Client: The target is an AsnC family transcriptional regulator from Palleronia.

Target sequence: MQCVFVQIRCRPGTAYKVAEEIVLRELQSELYSTSGDFDLLLKLYIPKGQDVGKYINDHLLDIDGIERTLTTLTFRAF

Starting minibinder: HHLTLQERYEDLILAFLIAAMENGVAEEFIAEGITDENGTAEENLRAIISNLEKLAERGDEEAERLKKEFEEFLEEVEAAS

This is the structural model for those sequences.
């Protein structure tokens, strides 16, 4: 499994709906509500050998309310 | 119980991202270090420490505490190499 963080900006008023859908899809290892330009921080594990960009596109980006995402890969360090 | 070095690294990155997002600078700080797939863990940790110092200079006491946690972790990583 590979650890990936996704910062999510939602349309005004949709953050809780987006968070609820993420939970219903069981995508998250952890999900945080944040302030600033982004509304949510998602931690997820992606199976090794999967294309990270495709995985996020297929499982996350069709949720209504998401305006922007910023993905941070945790490259294997140890 | 114990965590692997990778698990501790992931926990620290999570804490950093939360701090950066709450300060409204996450995109800027990520561009400076964390996304460099050619960087070593030590290089990424030093970039994060530098960014936490900027937050601490703005008066964020949690950023100062988190910076110290990253500094201690970096020392462990360097000692293990």
């Amino acid at each position: 499994m590979q650890c990936v963080f996704v910062q999510i900006r939602c349309r005004p008023g949709t953050a809780y709906k987006v968070a609820e859908e993420i939970v219903l899809r069981e995508l998250q290892s952890e999900l945080y509500s944040t302030s600033g330009d982004f509304d949510l921080l998602l931690k997820l594990y992606i199976p090794k050998g999967q294309d990270v960009g495709k995985y996020i596109n297929d499982h996350l980006l069709d949720i209504d309310g998401i305006e922007r995402t910023l993905t941070t890969l945790t490259f294997r360090a140890f | 119980h114990h965590l692997t070095l990778q698990e501790r690294y992931e926990d620290l990155i999570l804490a950093f991202l939360i701090a950066a997002m709450e300060n409204g600078v996450a995109e800027e700080f990520i561009a400076e270090g964390i996304t460099d797939e050619n960087g070593t863990a030590e290089e990424n940790l030093r970039a994060i420490i530098s960014n936490l110092e900027k937050l601490a200079e703005r008066g964020d006491e949690e950023a100062e505490r988190l910076k110290k946690e990253f500094e201690e972790f970096l020392e462990e990583v360097e000692a293990a190499s």

Consultant: All structures and effects on binding here are computed predictions, not measurements.

Client: The first trial is L5→I + E10→I, both in the binder's first helix. How does it fare?

Consultant: It ranks far lower than the starting design, which remains the running best. Originally, L5 rests against the target's F78, while E10 touches the target's C3 and hydrogen-bonds to its Y45. Isoleucine's side chain cannot make that bond. The variant has no reliable placement on the target, however, and the blame cannot be divided between the replacements.

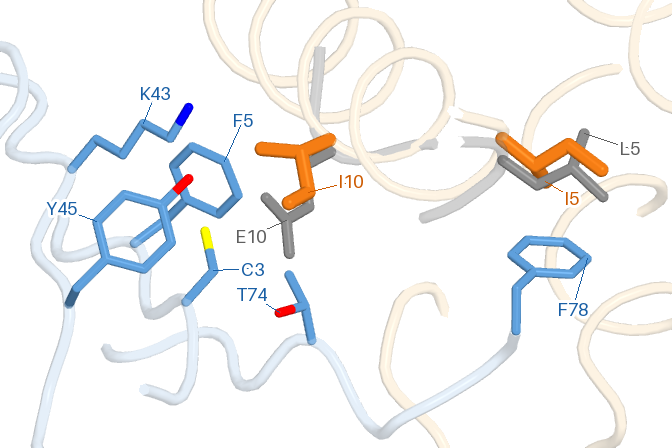
L5→I + E10→I laid onto the earlier pose, with old side chains gray, new ones orange and target residues, including C3, Y45 and F78, blue. Only one of the repeated predictions is pictured each time, with dashes for its possible hydrogen bonds; only those that persist from model to model count as bonds in the text.

Client: What about E57→D, in the third helix?

Consultant: The ranking is essentially unchanged. Neither acid keeps a steady contact with the target, so shortening this side chain probably matters little. E57 stays.

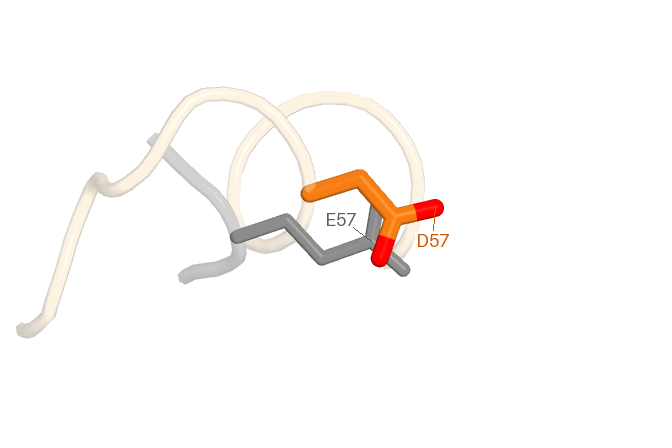
E57→D, with no target residue near enough to draw.

Client: And M21→H + I34→Y, in the first helix and a loop?

Consultant: The pair ranks lower and is dropped. The binder's M21 lies against the target's Q7, T34 and L41, and its I34 against the target's T72. Rigid, more polar rings may fit these places less well than flexible methionine and compact isoleucine, but the resulting pose is too uncertain to tell which replacement matters.

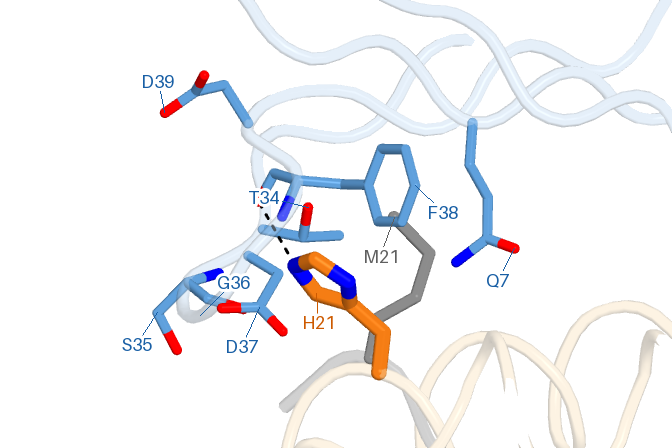
M21→H beside the target's Q7 and the loop from T34 to D39.

Client: What does D11→E do in the first helix?

Consultant: It leaves the ranking about level. D11 only grazes the target's K43, and the longer glutamate finds no lasting partner despite the nearby positive charge. The binder's I18 picks up contact with the target's L41, to no evident benefit. D11 is retained.

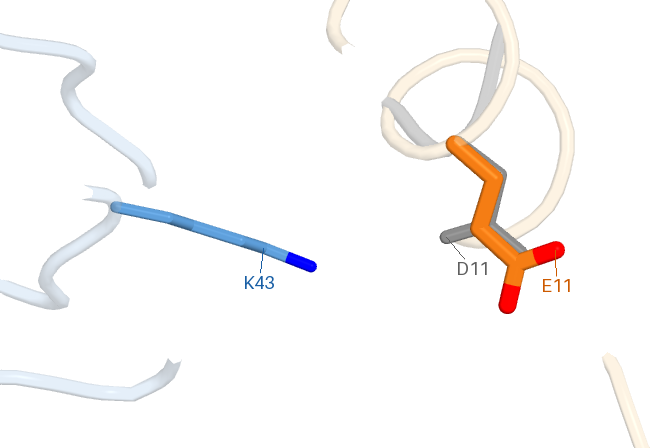
D11→E near the target's K43.

Client: How about L17→E + E37→K, in the first helix and a loop?

Consultant: Together they are predicted to destabilize the complex severely, and no dependable pose emerges. In the running best, L17 sits against the target's F5 and E37 against its F75. Burying a charge beside an aromatic ring in place of leucine is plausibly costly, though the charge reversal at binder position 37 could contribute too. Neither is kept.

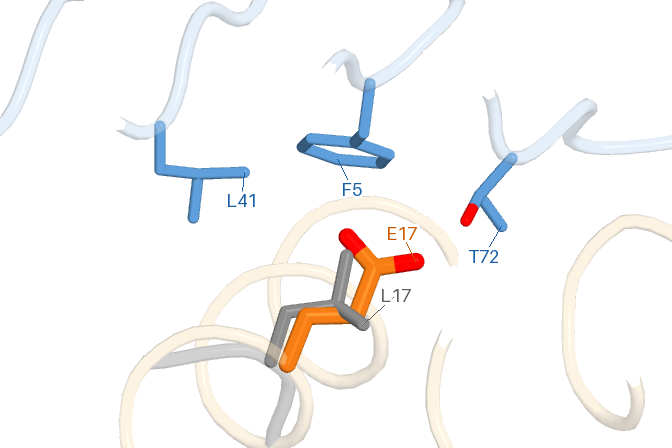
L17→E laid onto the earlier pose, with the target's F5, L41 and T72.

Client: What happens with E10→L + A41→S, in the first and third helices?

Consultant: This ranks lower, so the starting design still stands. Leucine gives up E10's hydrogen bond to the target's Y45, and serine brings a hydroxyl to where A41 meets the target's F78. Either could be unfavorable, and the variant's placement is too uncertain to show its contacts.

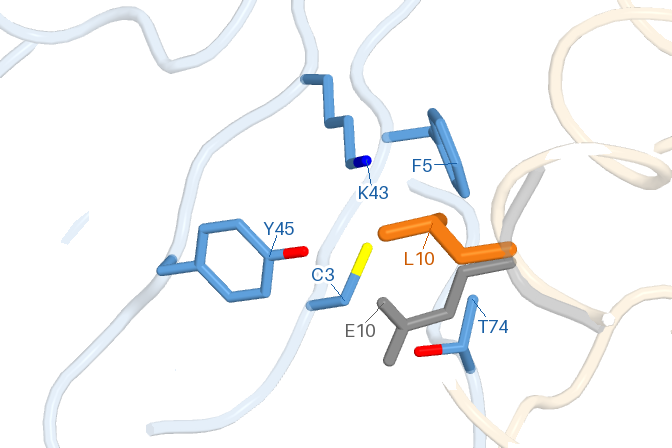
E10→L laid onto the earlier pose, among the target's C3, F5, K43, Y45 and T74.

Client: And N44→Q, in the third helix?

Consultant: That is predicted to stabilize the complex greatly, and it becomes the running best. N44 has no steady target contact, whereas Q44 hydrogen-bonds to the backbone of the target's L73 and lies against its F75. One extra methylene apparently brings the amide within reach.

The surroundings adjust too. The binder's Q6 gains a hydrogen bond to the target's F75 backbone and contact with its F78, and the binder's Y9 trades the target's A77 for T74. The binder's I34 and E37 lose their contacts with T72 and F75, respectively.

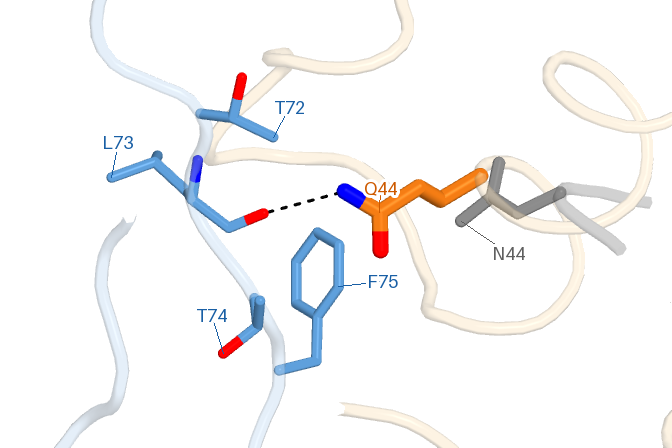
N44→Q beside the target's T72, L73, T74 and F75.

Client: What if that position then takes Q44→F?

Consultant: It ranks far below the running best, so Q44 stays. Phenylalanine cannot make the side-chain hydrogen bond to the target's L73 and merely brushes its T72. The binder's Q6 and Y9 also lose their bonds to the target's F75 backbone, and its D11 comes near the target's like-charged E30. Taken with asparagine, this suggests the position needs both reach and a polar tip.

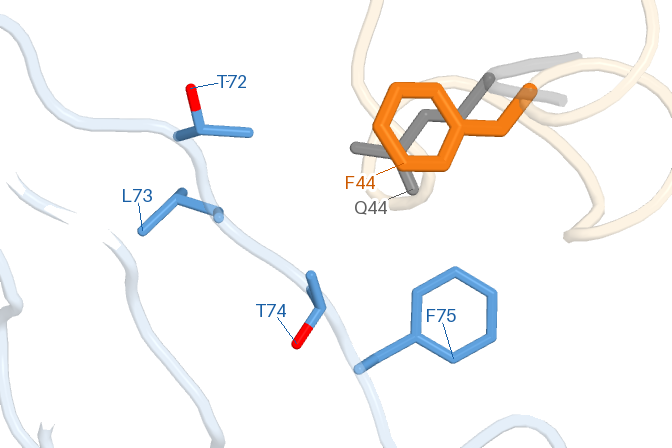
Q44→F alongside target residues T72 to F75.

Client: How does G39→K, in a binder loop, turn out?

Consultant: A large destabilization of the complex is predicted, and it is discarded. Both residues only skim the target's F75, so the contacts do not explain it. Glycine can adopt backbone angles that other residues resist, which this loop may require.

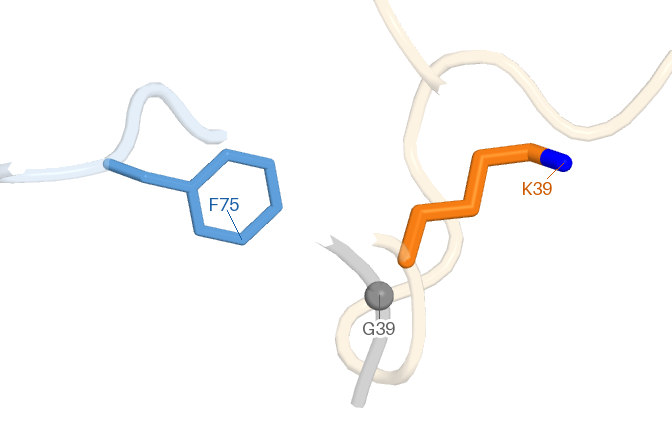
G39→K near the target's F75.

Client: What about Y9→L + E22→Y, both in the first helix?

Consultant: The ranking falls steeply, and neither goes forward. Y9 spans the target's T74, F75 and F78 and hydrogen-bonds to the F75 backbone; leucine keeps only contact with F75. The binder's Q6 also loses two backbone hydrogen bonds and its packing with F78, while I34 and L45 gain contacts with the target's T72 and F75. E22 just grazes the target's S35, and tyrosine there holds nothing steadily. Losing Y9 seems the likelier cause, although it is not tested alone.

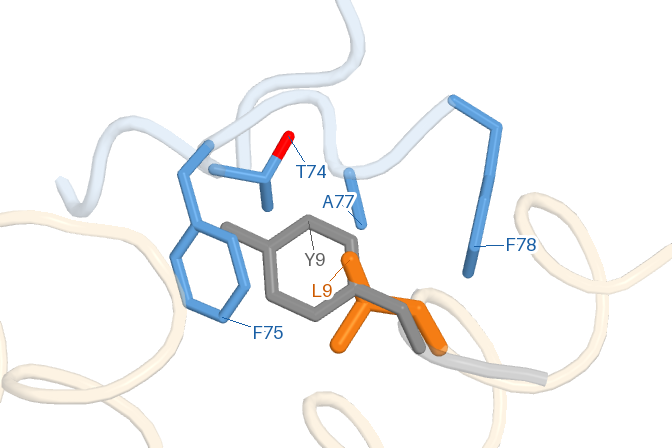
Y9→L with the target's T74, F75, A77 and F78.

Client: And L5→K by itself?

Consultant: It is predicted to destabilize the complex strongly, so L5 remains. Leucine's contact with the target's F78 disappears, lysine finds no stable substitute, and the binder shifts position. That ring seems to favor a nonpolar neighbor. Shape may matter too, given the earlier isoleucine, though that came with a second replacement.

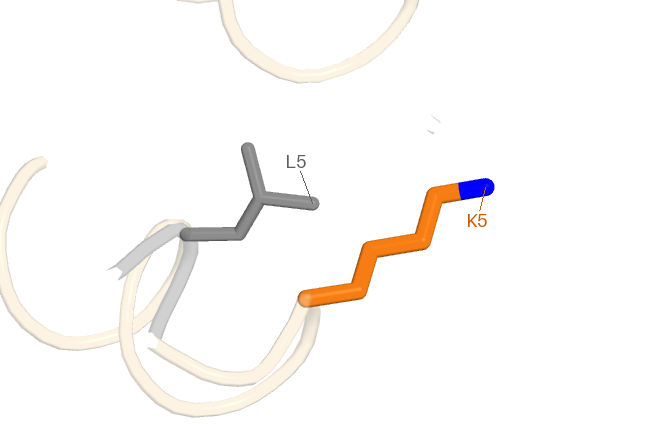
L5→K with the old binder laid onto the new pose and no target residue near enough to draw.

Client: What comes of I30→Q, in the second helix?

Consultant: It ranks higher and joins Q44 in the running best. Glutamine preserves isoleucine's contact with the target's L70 and adds a hydrogen bond to the backbone of its T71. The binder's L17 also gains contact with the target's Q7. The likely advantage is that glutamine's stem can pack while its amide satisfies an exposed backbone group on the strand.

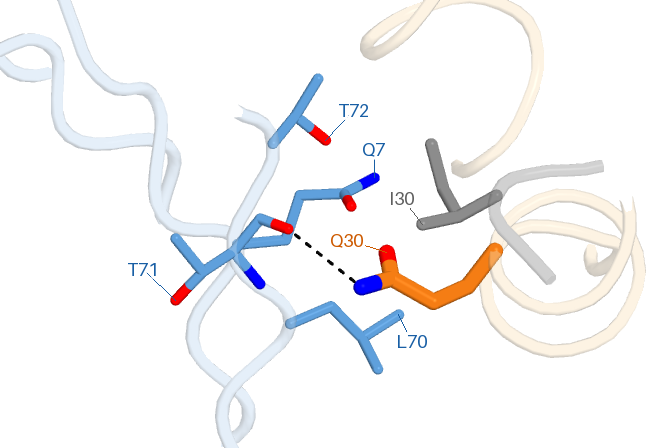
I30→Q with the target's Q7, L70, T71 and T72.

Client: How about the loop replacement T35→G?

Consultant: It makes no appreciable difference to the ranking. The binder's T35 leans on the target's T72 and glycine loses that contact, which therefore appears dispensable. The running best keeps T35.

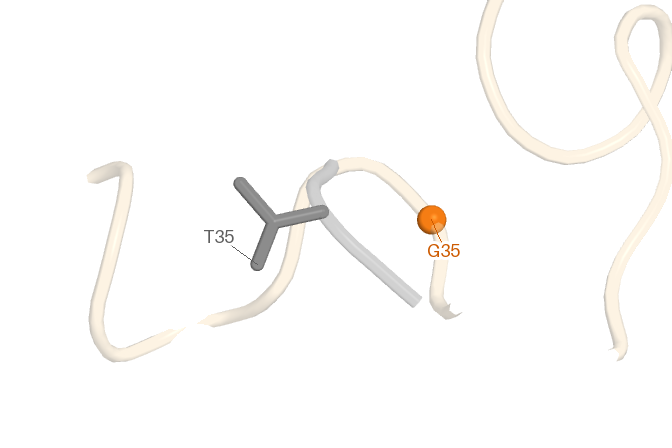
T35→G with the old binder laid onto the new pose and no target residue near enough to draw.

Client: And I18→L + T35→S, in the first helix and that loop?

Consultant: The pair ranks about even with the running best and is not adopted. Leucine meets the target's L41 just as isoleucine does. Serine keeps the contact with the target's T72 and adds hydrogen bonds to its T71 and L73 backbone. Extra bonds need not bring a gain, perhaps because they replace bonds to water.

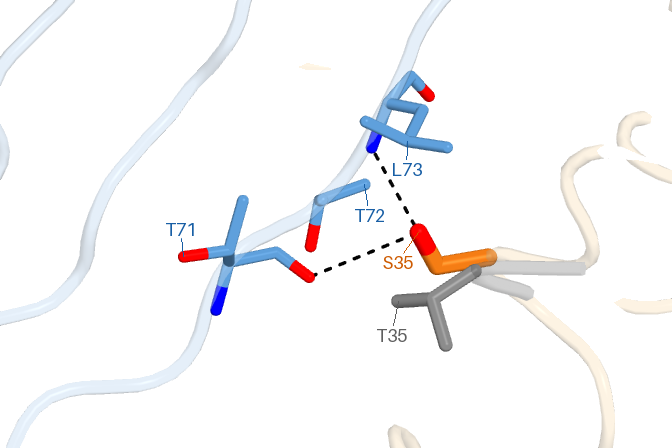
T35→S beside the target's T71, T72 and L73.

Client: What does E10→A do alone?

Consultant: It ranks much lower, and E10 is kept. In the running best, E10 touches the target's C3, forms a salt bridge with its K43 and hydrogen-bonds to its Y45. Alanine exchanges all that for contact with the target's F5. The binder's A41 gains the target's A77, but Q6 loses its hold on the target's F78, and Y9 on T74. All three nonpolar residues tried here appear in lower-ranking designs, and this isolated case suggests the carboxylate matters.

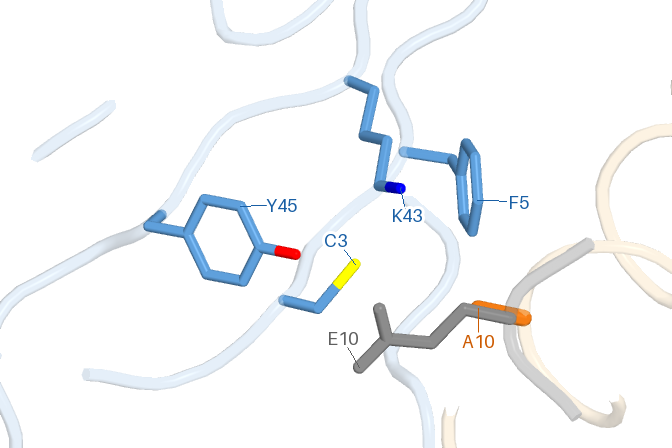
E10→A among the target's C3, F5, K43 and Y45.

Client: What about A80→L, in the fourth helix?

Consultant: The ranking hardly moves. Neither residue makes steady contact with the target, so the added nonpolar bulk seems to have nothing to cover. A80 stays.

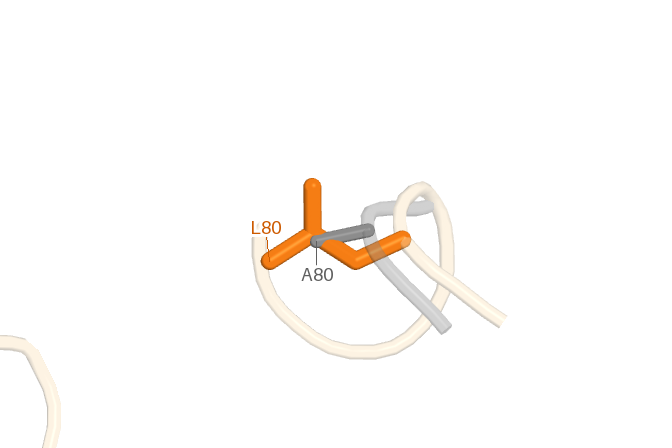
A80→L, with no target residue close enough to draw.

Client: And H2→P + L14→A, in the opening loop and first helix?

Consultant: They are predicted to stabilize the complex, and both enter the running best. Binder position 2 has no steady target contact either way. L14 touches the target's F5, Y32 and L41, while alanine touches only F5. Meanwhile, the binder's I18 gains contact with the target's Y32, and the backbones of L17 and V25 form hydrogen bonds to the target's Q7 and D37, respectively. A smaller side chain may let the helix settle closer, or proline may steady its start; the two effects cannot be separated.

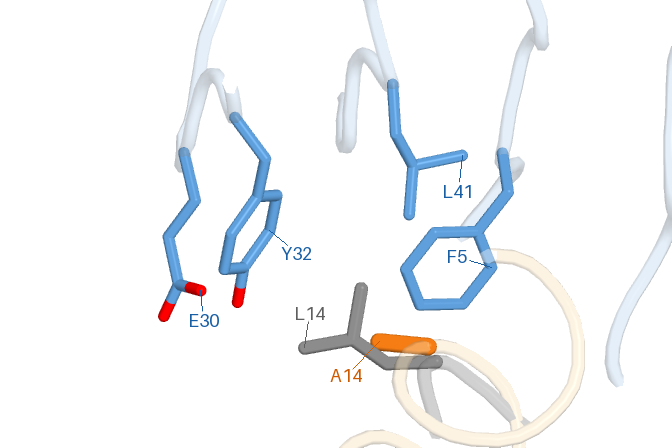
L14→A with the target's F5, E30, Y32 and L41.

Client: Which design is best overall?

Consultant: The one carrying H2→P + L14→A + I30→Q + N44→Q. It ranks far above the start, and its interface is predicted with confidence.

Final sequence: HPLTLQERYEDLIAAFLIAAMENGVAEEFQAEGITDENGTAEEQLRAIISNLEKLAERGDEEAERLKKEFEEFLEEVEAAS

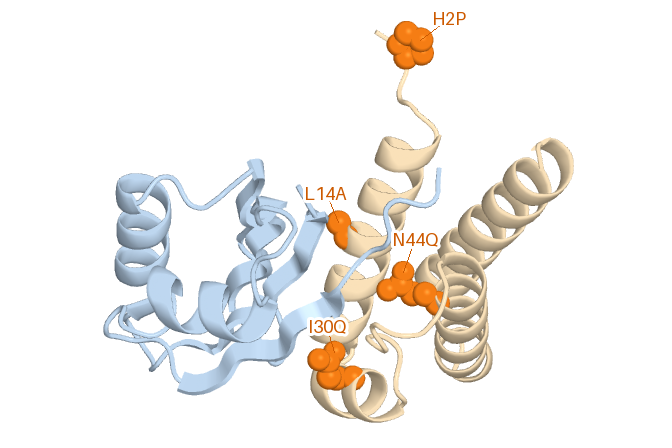
The whole final complex, with the target pale blue, the binder pale orange and side chains that differ from the start as orange spheres.

Client: So what does this target want from a binder?

Consultant: The predictions favor nonpolar cover for its strands and aromatic tail, combined with well-placed polar groups. Binder I13, A14, L17, I18 and M21 cover the surface around target F5, Y32 and L41, with a small residue acceptable at 14. Binder L5, Y9, A41, F73 and V77 surround target F78.

The clearest gains come from glutamines at binder positions 44 and 30, which reach the backbone of target L73 and T71. Binder Q6 and Y9 hydrogen-bond to the tail's backbone, and E10 supplies an acid for target K43 and Y45. Binder E27 pairs with target R9 and R68, though no trial tests it.

The predictions argue against a nonpolar residue at binder position 10, phenylalanine at 44, and lysine at 5 or in place of G39. Paired trials also caution, less firmly, against shrinking Y9, charging position 17 or putting histidine at 21. The replacements tried at binder positions 11, 35, 57 and 80 offer little predicted benefit.